The target is a PTS EIIA type-2 domain-containing protein from unclassified Elusimicrobiota.

Target sequence: MIRQSDGVSLSAIINPESIIFLEGRLSKEEVVRQLTEKILPAVSGVISRKALFDRVAEVEKLNPVLESGFYIPHAKFPDLDGFHAVLGITPEGFPDAATGLTVKAVLLLLSPHKPEFFQRHLNMLSLLSQTFQPEFIERLAALKDPAEVYALIQSK

Starting binder sequence: DEEEEEETEEEKKERYKKLYKLLERFLREMEEEDEGEENVEEEIERMSRFLERVWDRYGLDPEIEERFMNPFFKVLLRRLR

In silico complex, binder last:
């Protein structure tokens, strides 16, 4: 059951347009780059392409893959007024050298860099980690399109 | 309008040193607490209030916040187990 707290919810940041299937044997870095390309139009009015890609590349070095095999690269920006996310599903998966895990789901999260978002950001990360458990990720990876992924996420 | 003095390289290094010490100390205190005595929501509030106080007193560059957000999140994950 997905817990909602402090005005954060998965349905507020995940929709069919923010879900992408990434096929083939891809590295972690290539997956993150494709997610960054996907999220750019939603934030390009307030974050330049260079600033976005530079910051995401930095947080990629800091954000570990979770024990569940879920990966949440997350970055803060002063000019955002809300959360933005893109969920990538990699059915073939890619290995993470640091953990030895195979990753099949990655969510790129962009958050406002403002004090009023500290609690909401941590709550969002907690909600994401509880929702994307290994069994759920395998179910998502077996689906065929973003609409099916969105429907399954909404059932949680 | 008031002219804001530009922070020197040396002043910036000293501010970062103080911030890193403060953040590492808070993180260490969080890690040393008995995991069975606090719920995740209370820990998130505590971390959030701490970060707000750091912001008010020192400012908190996004790069510094992001370096410490992961360790804070790792503490929360252990408590979710």

Every structure and binding outcome here is predicted by computation, not measured.

## Variant 1: E38M

Is E38M expected to be affinity-enhancing or affinity-reducing? The binder's E38 sits in a loop, without lasting target contact.

Result: Expected to be enhancing, so this variant becomes the running best. M38 also stays clear of the target. Elsewhere, binder P62 gains target K76 and P78, and binder M69 gains H74, while binder L76 leaves L122. Any benefit is presumably indirect.

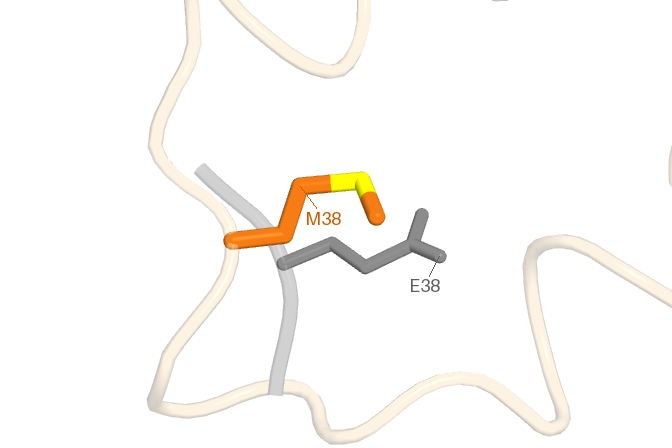
E38M, with no target residue near enough to draw; close-ups show old side chains in gray, new ones in orange and target residues in blue. In every panel, a dashed line is a polar contact in that particular model; the text counts only contacts that most of the models share.

## Variant 2: W55L

Is W55L likely to make the binder stickier toward the target? W55, in the binder's second helix, rests against target H113, P115 and F118.

Result: No, likely far less sticky. No reliable bound arrangement emerges. Leucine probably cannot cover this ring-rich patch as the broad tryptophan does.

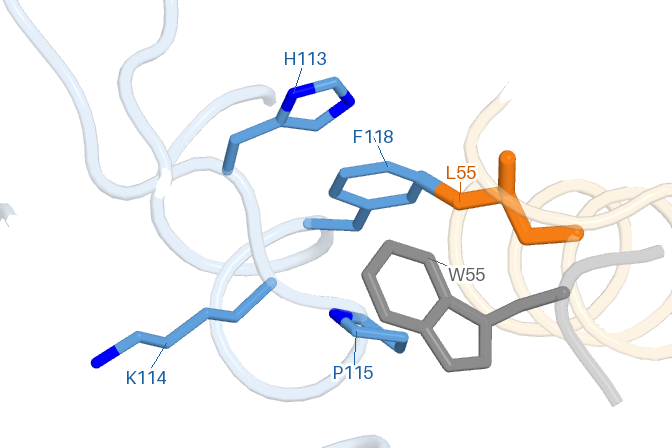
W55L beside target H113, K114, P115 and F118.

## Variant 3: E66K

Does E66K reduce the binder's predicted affinity? E66, in the third helix, forms a salt bridge with target R55, hydrogen-bonds to the K76 backbone and contacts V59 and A75.

Result: Yes, it is predicted to reduce it sharply. The binder's placement becomes uncertain. Lysine brings positive charge near R55 and K76 and cannot accept a hydrogen bond, and either could hurt.

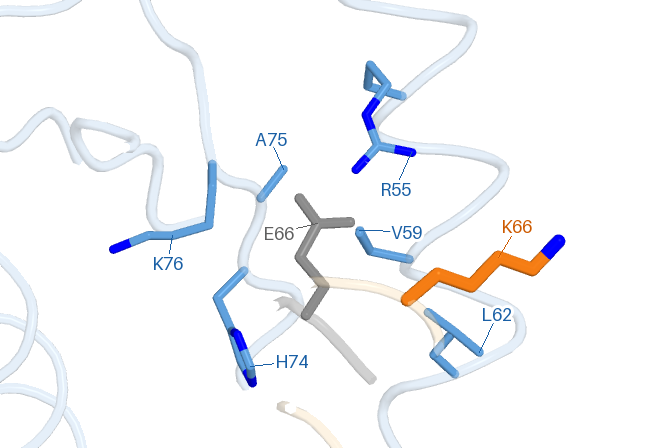
E66K, overlaid on the earlier pose, with target R55, V59, H74, A75 and K76.

## Variant 4: L51S/R81Q

True or false: L51S/R81Q strengthens predicted binding. L51, in the second helix, lies against target F118. The terminal R81 has no persistent contact in the running best.

Result: False; predicted binding gets much weaker, with no dependable pose. Losing hydrophobic cover for F118 is the likelier cause, although the changes are not tested separately.

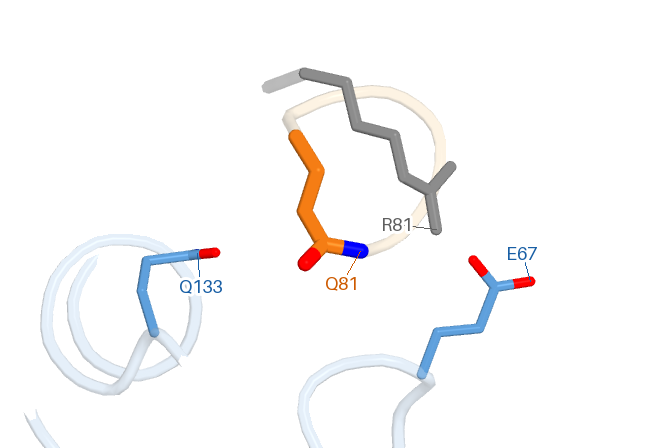
R81Q, overlaid on the earlier pose, with target E67 and Q133.

## Variant 5: I44H

Is the I44H variant predicted to be the better binder? I44, in the second helix, nestles against target Q119, L122 and N123.

Result: No, predicted far worse. The complex has no convincing arrangement. A flat, polar histidine may fit poorly where a branched hydrocarbon meets L122.

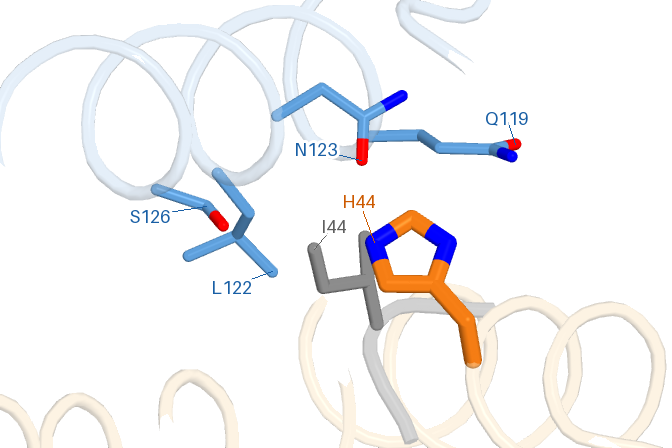
I44H among target Q119, L122, N123 and S126.

## Variant 6: E45S/L80Y

Is E45S/L80Y expected to enhance or reduce affinity? E45, in the second helix, grazes target Q119. L80, ending the third helix, contacts S126 and Q130.

Result: Expected to do neither appreciably, so the running best stays. S45 makes no lasting contact, while Y80 hydrogen-bonds to S126 and still meets Q130. Binder L77 also reaches target L66. A hydrogen bond at this edge may merely replace one with water.

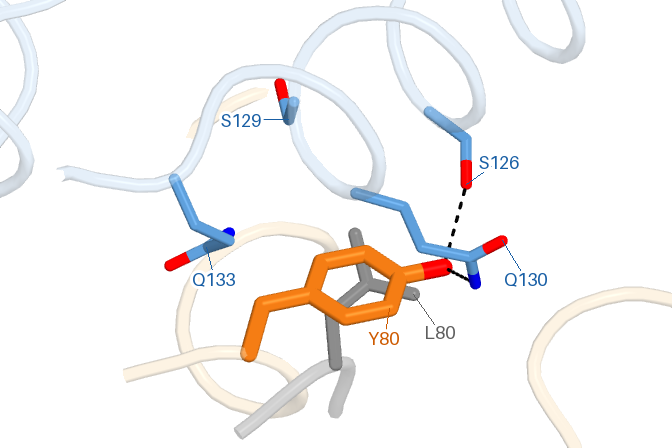
L80Y near target S126, S129, Q130 and Q133.

## Variant 7: F73R

Is F73R likely to make the binder stickier? F73, in the third helix, sits against target L66, I72, L125 and S129.

Result: No, likely much less sticky. R73 touches H74 and L125 but loses the other partners and approaches the positive target K76. Binder L60 and P62 also lose contacts. Lost hydrophobic packing and charge repulsion probably outweigh a new salt bridge between binder E41 and target R3.

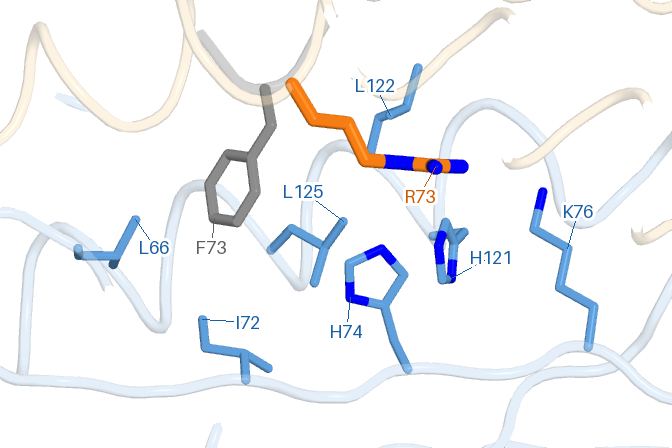
F73R with target L66, I72, H74, K76 and L125.

## Variant 8: E66W

Does E66W reduce predicted affinity? Binder E66 pairs with target R55, bonds to the K76 backbone and touches V59 and A75.

Result: Yes, it is predicted to reduce it. W66 contacts only target L62, and binder P62, R67 and M69 lose contacts nearby. The bulky ring seems unable to replace glutamate's polar attachment.

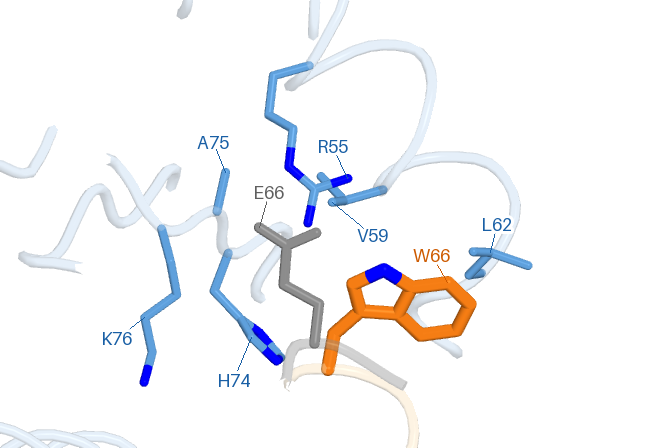
E66W with target R55, V59, L62, A75 and K76.

## Variant 9: I44M/P62N

True or false: I44M/P62N strengthens predicted binding. I44 meets target Q119, L122 and N123. P62, at the start of the third helix, touches K76, P78 and H113.

Result: False; predicted binding gets far weaker. M44 keeps L122 but trades Q119 and N123 for S126. N62 keeps H113 and hydrogen-bonds to the K76 backbone, while binder E65 and E66 lose packing. Either change could be disturbing the fit.

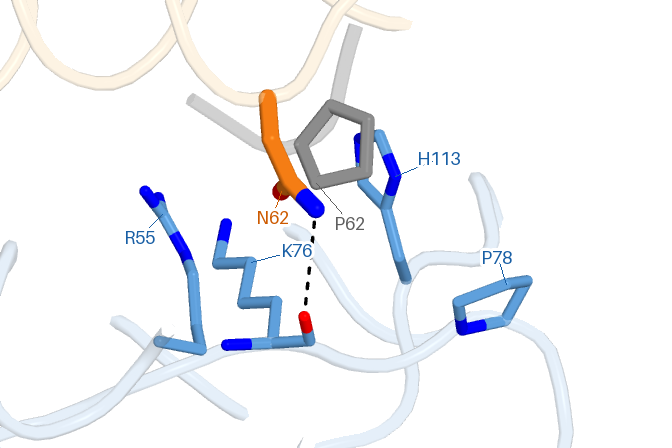
P62N beside target R55, K76, P78 and H113.

## Variant 10: P62V/N70A

Is the P62V/N70A variant predicted to be the better binder? P62 rests on target K76, P78 and H113. N70, further along the third helix, hydrogen-bonds to target N63 and the L62 backbone.

Result: Yes, predicted better, and it becomes the running best, retaining E38M. V62 contacts R55, K76 and H113, and its backbone hydrogen-bonds to H113. A70 only brushes its former partners, and binder L76 regains L122. Valine has the backbone NH that proline lacks, and alanine favors helices, so either change may help.

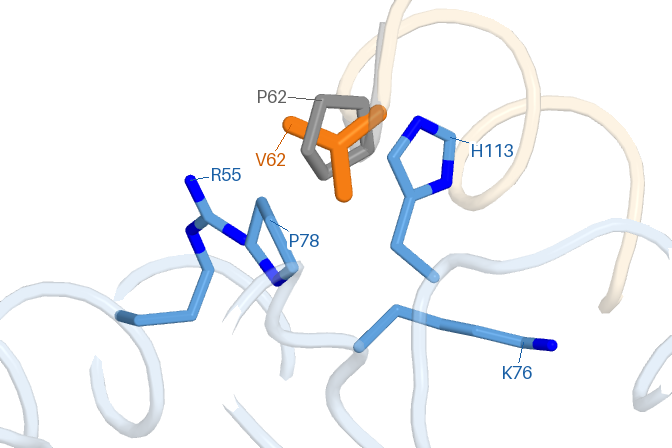
P62V beside target R55, K76, P78 and H113.

## Variant 11: E66Q/M69T

Is E66Q/M69T expected to be affinity-enhancing or affinity-reducing? E66 holds target R55 and the K76 backbone. M69, a helical turn away, contacts H74, H121 and L122.

Result: Expected to be neither, and the changes are not kept. Q66 loses the salt bridge but hydrogen-bonds to the backbones of both H74 and K76. T69 retains only H74. Backbone bonding may therefore matter more than negative charge at position 66, though the two changes could offset each other.

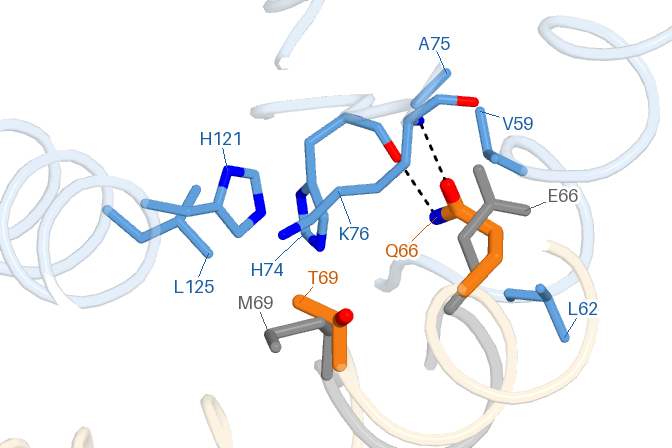
E66Q/M69T with target V59, H74, A75, K76 and H121.

## Variant 12: F72H/L76V

Is F72H/L76V likely to make the binder stickier? Both positions lie in the binder's third helix, where L76 leans on target L122 and F72 just skims it.

Result: No, likely far less sticky. Neither replacement holds a target contact, the binder shifts, and its I44, E65 and E66 lose packing. A more polar ring and a shorter side chain may together undermine the hydrophobic support around L122.

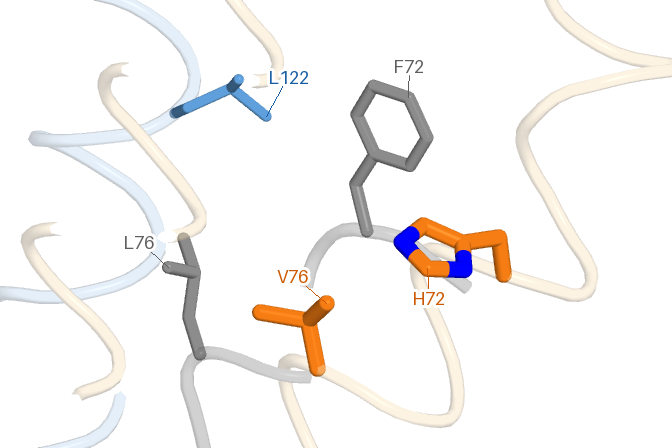
F72H/L76V near target L122.

## Variant 13: L80M

Does L80M reduce predicted affinity? Binder L80 lies against target S126 and Q130.

Result: No, it leaves predicted affinity about as is, and leucine stays. M80 touches the same residues. Together with the tyrosine variant, this suggests a tolerant position.

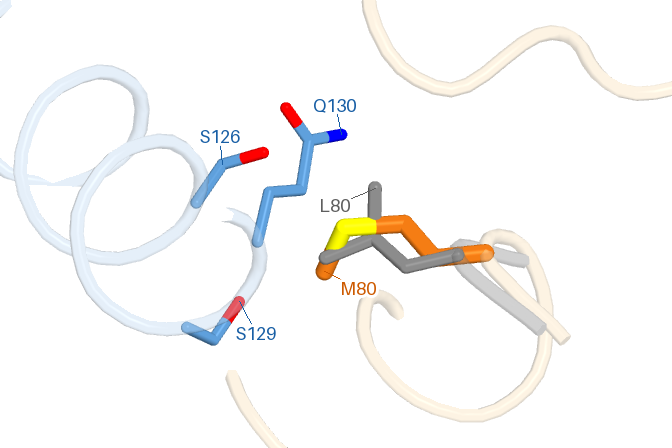
L80M beside target S126, S129 and Q130.

## Variant 14: D61K

True or false: D61K strengthens predicted binding. D61, in the loop before the third helix, only grazes target H113.

Result: False; predicted binding gets much weaker. K61 grazes H113 too, so contacts do not explain the drop. Aspartate may stabilize the start of the helix, or lysine may be unwelcome near the target's positive residues.

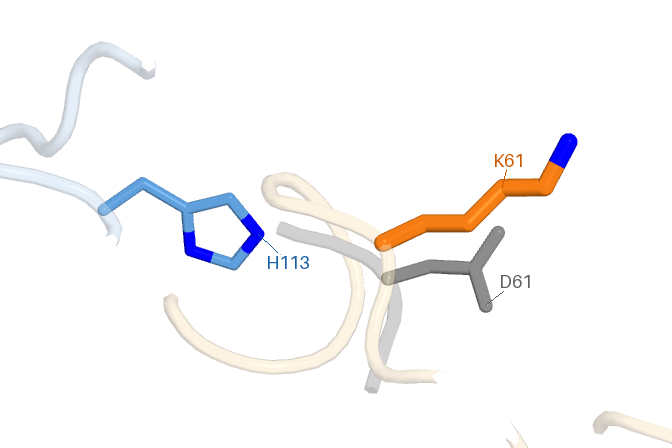
D61K near target H113.

## Variant 15: V40K/M69F

Is the V40K/M69F variant predicted to be the better binder? V40, in the second helix, lightly touches target S126. M69 meets H74, H121 and L122.

Result: No, predicted far worse. K40 reaches Q130, and F69 adds K76 and L125 to methionine's partners. However, binder V62 and E66 lose packing against target K76, and F73 leaves I72. The rigid ring may crowd its neighbors, though the lysine could also be responsible.

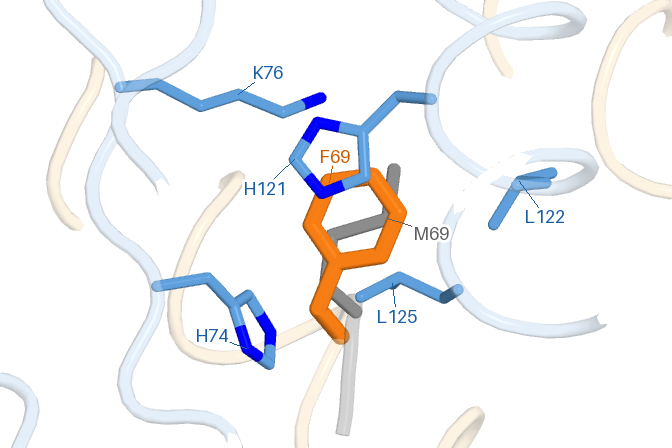
M69F among target H74, K76, H121, L122 and L125.

## Variant 16: E52D/F73I

Is E52D/F73I expected to enhance or reduce affinity? E52, in the second helix, rests against target F118. F73 covers L66, I72, L125 and S129.

Result: Expected to reduce it. D52 only skims P115 and F118. I73 contacts L122 and L125 but gives up L66, I72 and S129. Both side chains are smaller, and either may leave its patch underfilled.

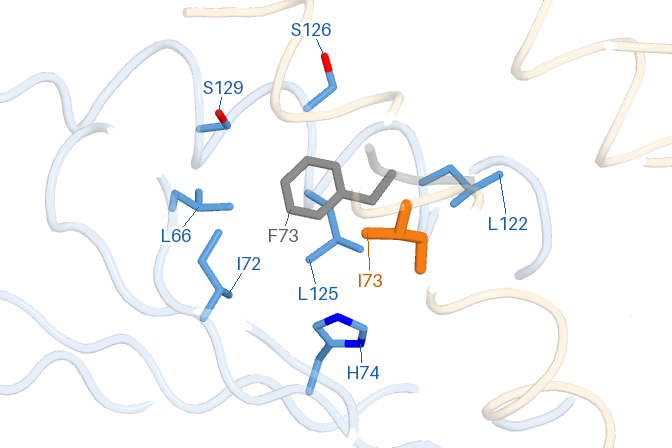
F73I with target L66, I72, L122, L125 and S129.

## What the target wants

The overall best design is variant 10, carrying E38M/P62V/N70A. It is predicted to bind far better than the starting design, with a confidently modelled interface.

Final binder sequence: DEEEEEETEEEKKERYKKLYKLLERFLREMEEEDEGEMNVEEEIERMSRFLERVWDRYGLDVEIEERFMAPFFKVLLRRLR

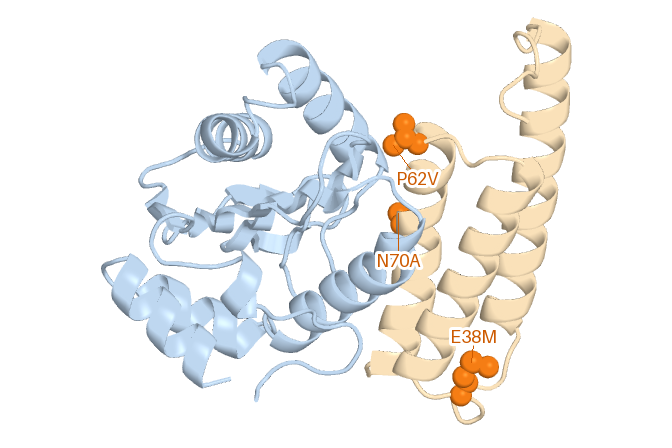
The final complex, with the target pale blue, the binder pale orange and changed side chains as orange spheres.

The predictions favor hydrophobic cover for the target helix bearing F118, L122 and L125. On the binder, that means a broad aromatic at 55, a branched aliphatic at 44 and phenylalanine at 73, which also reaches target L66 and I72. Binder L51 and L76 look worth keeping, although each is changed only alongside another residue.

Around target R55, K76 and H113, the predictions favor polar attachments. Binder E65 pairs with K76, and the backbones of L60 and V62 bond to H113. Position 66 suits a hydrogen-bond acceptor: glutamate, or glutamine when paired with T69. Binder D61 is best retained despite its slight contact. V62 and A70 are favored as a pair, M38 helps without touching the target, and position 80 is flexible.

The predictions argue against positive charge at binder positions 61, 66 and 73, tryptophan at 66, and smaller or more polar replacements for W55, I44 and F73. Extra contacts or hydrogen bonds alone do not ensure better predicted binding, especially when neighboring residues lose theirs.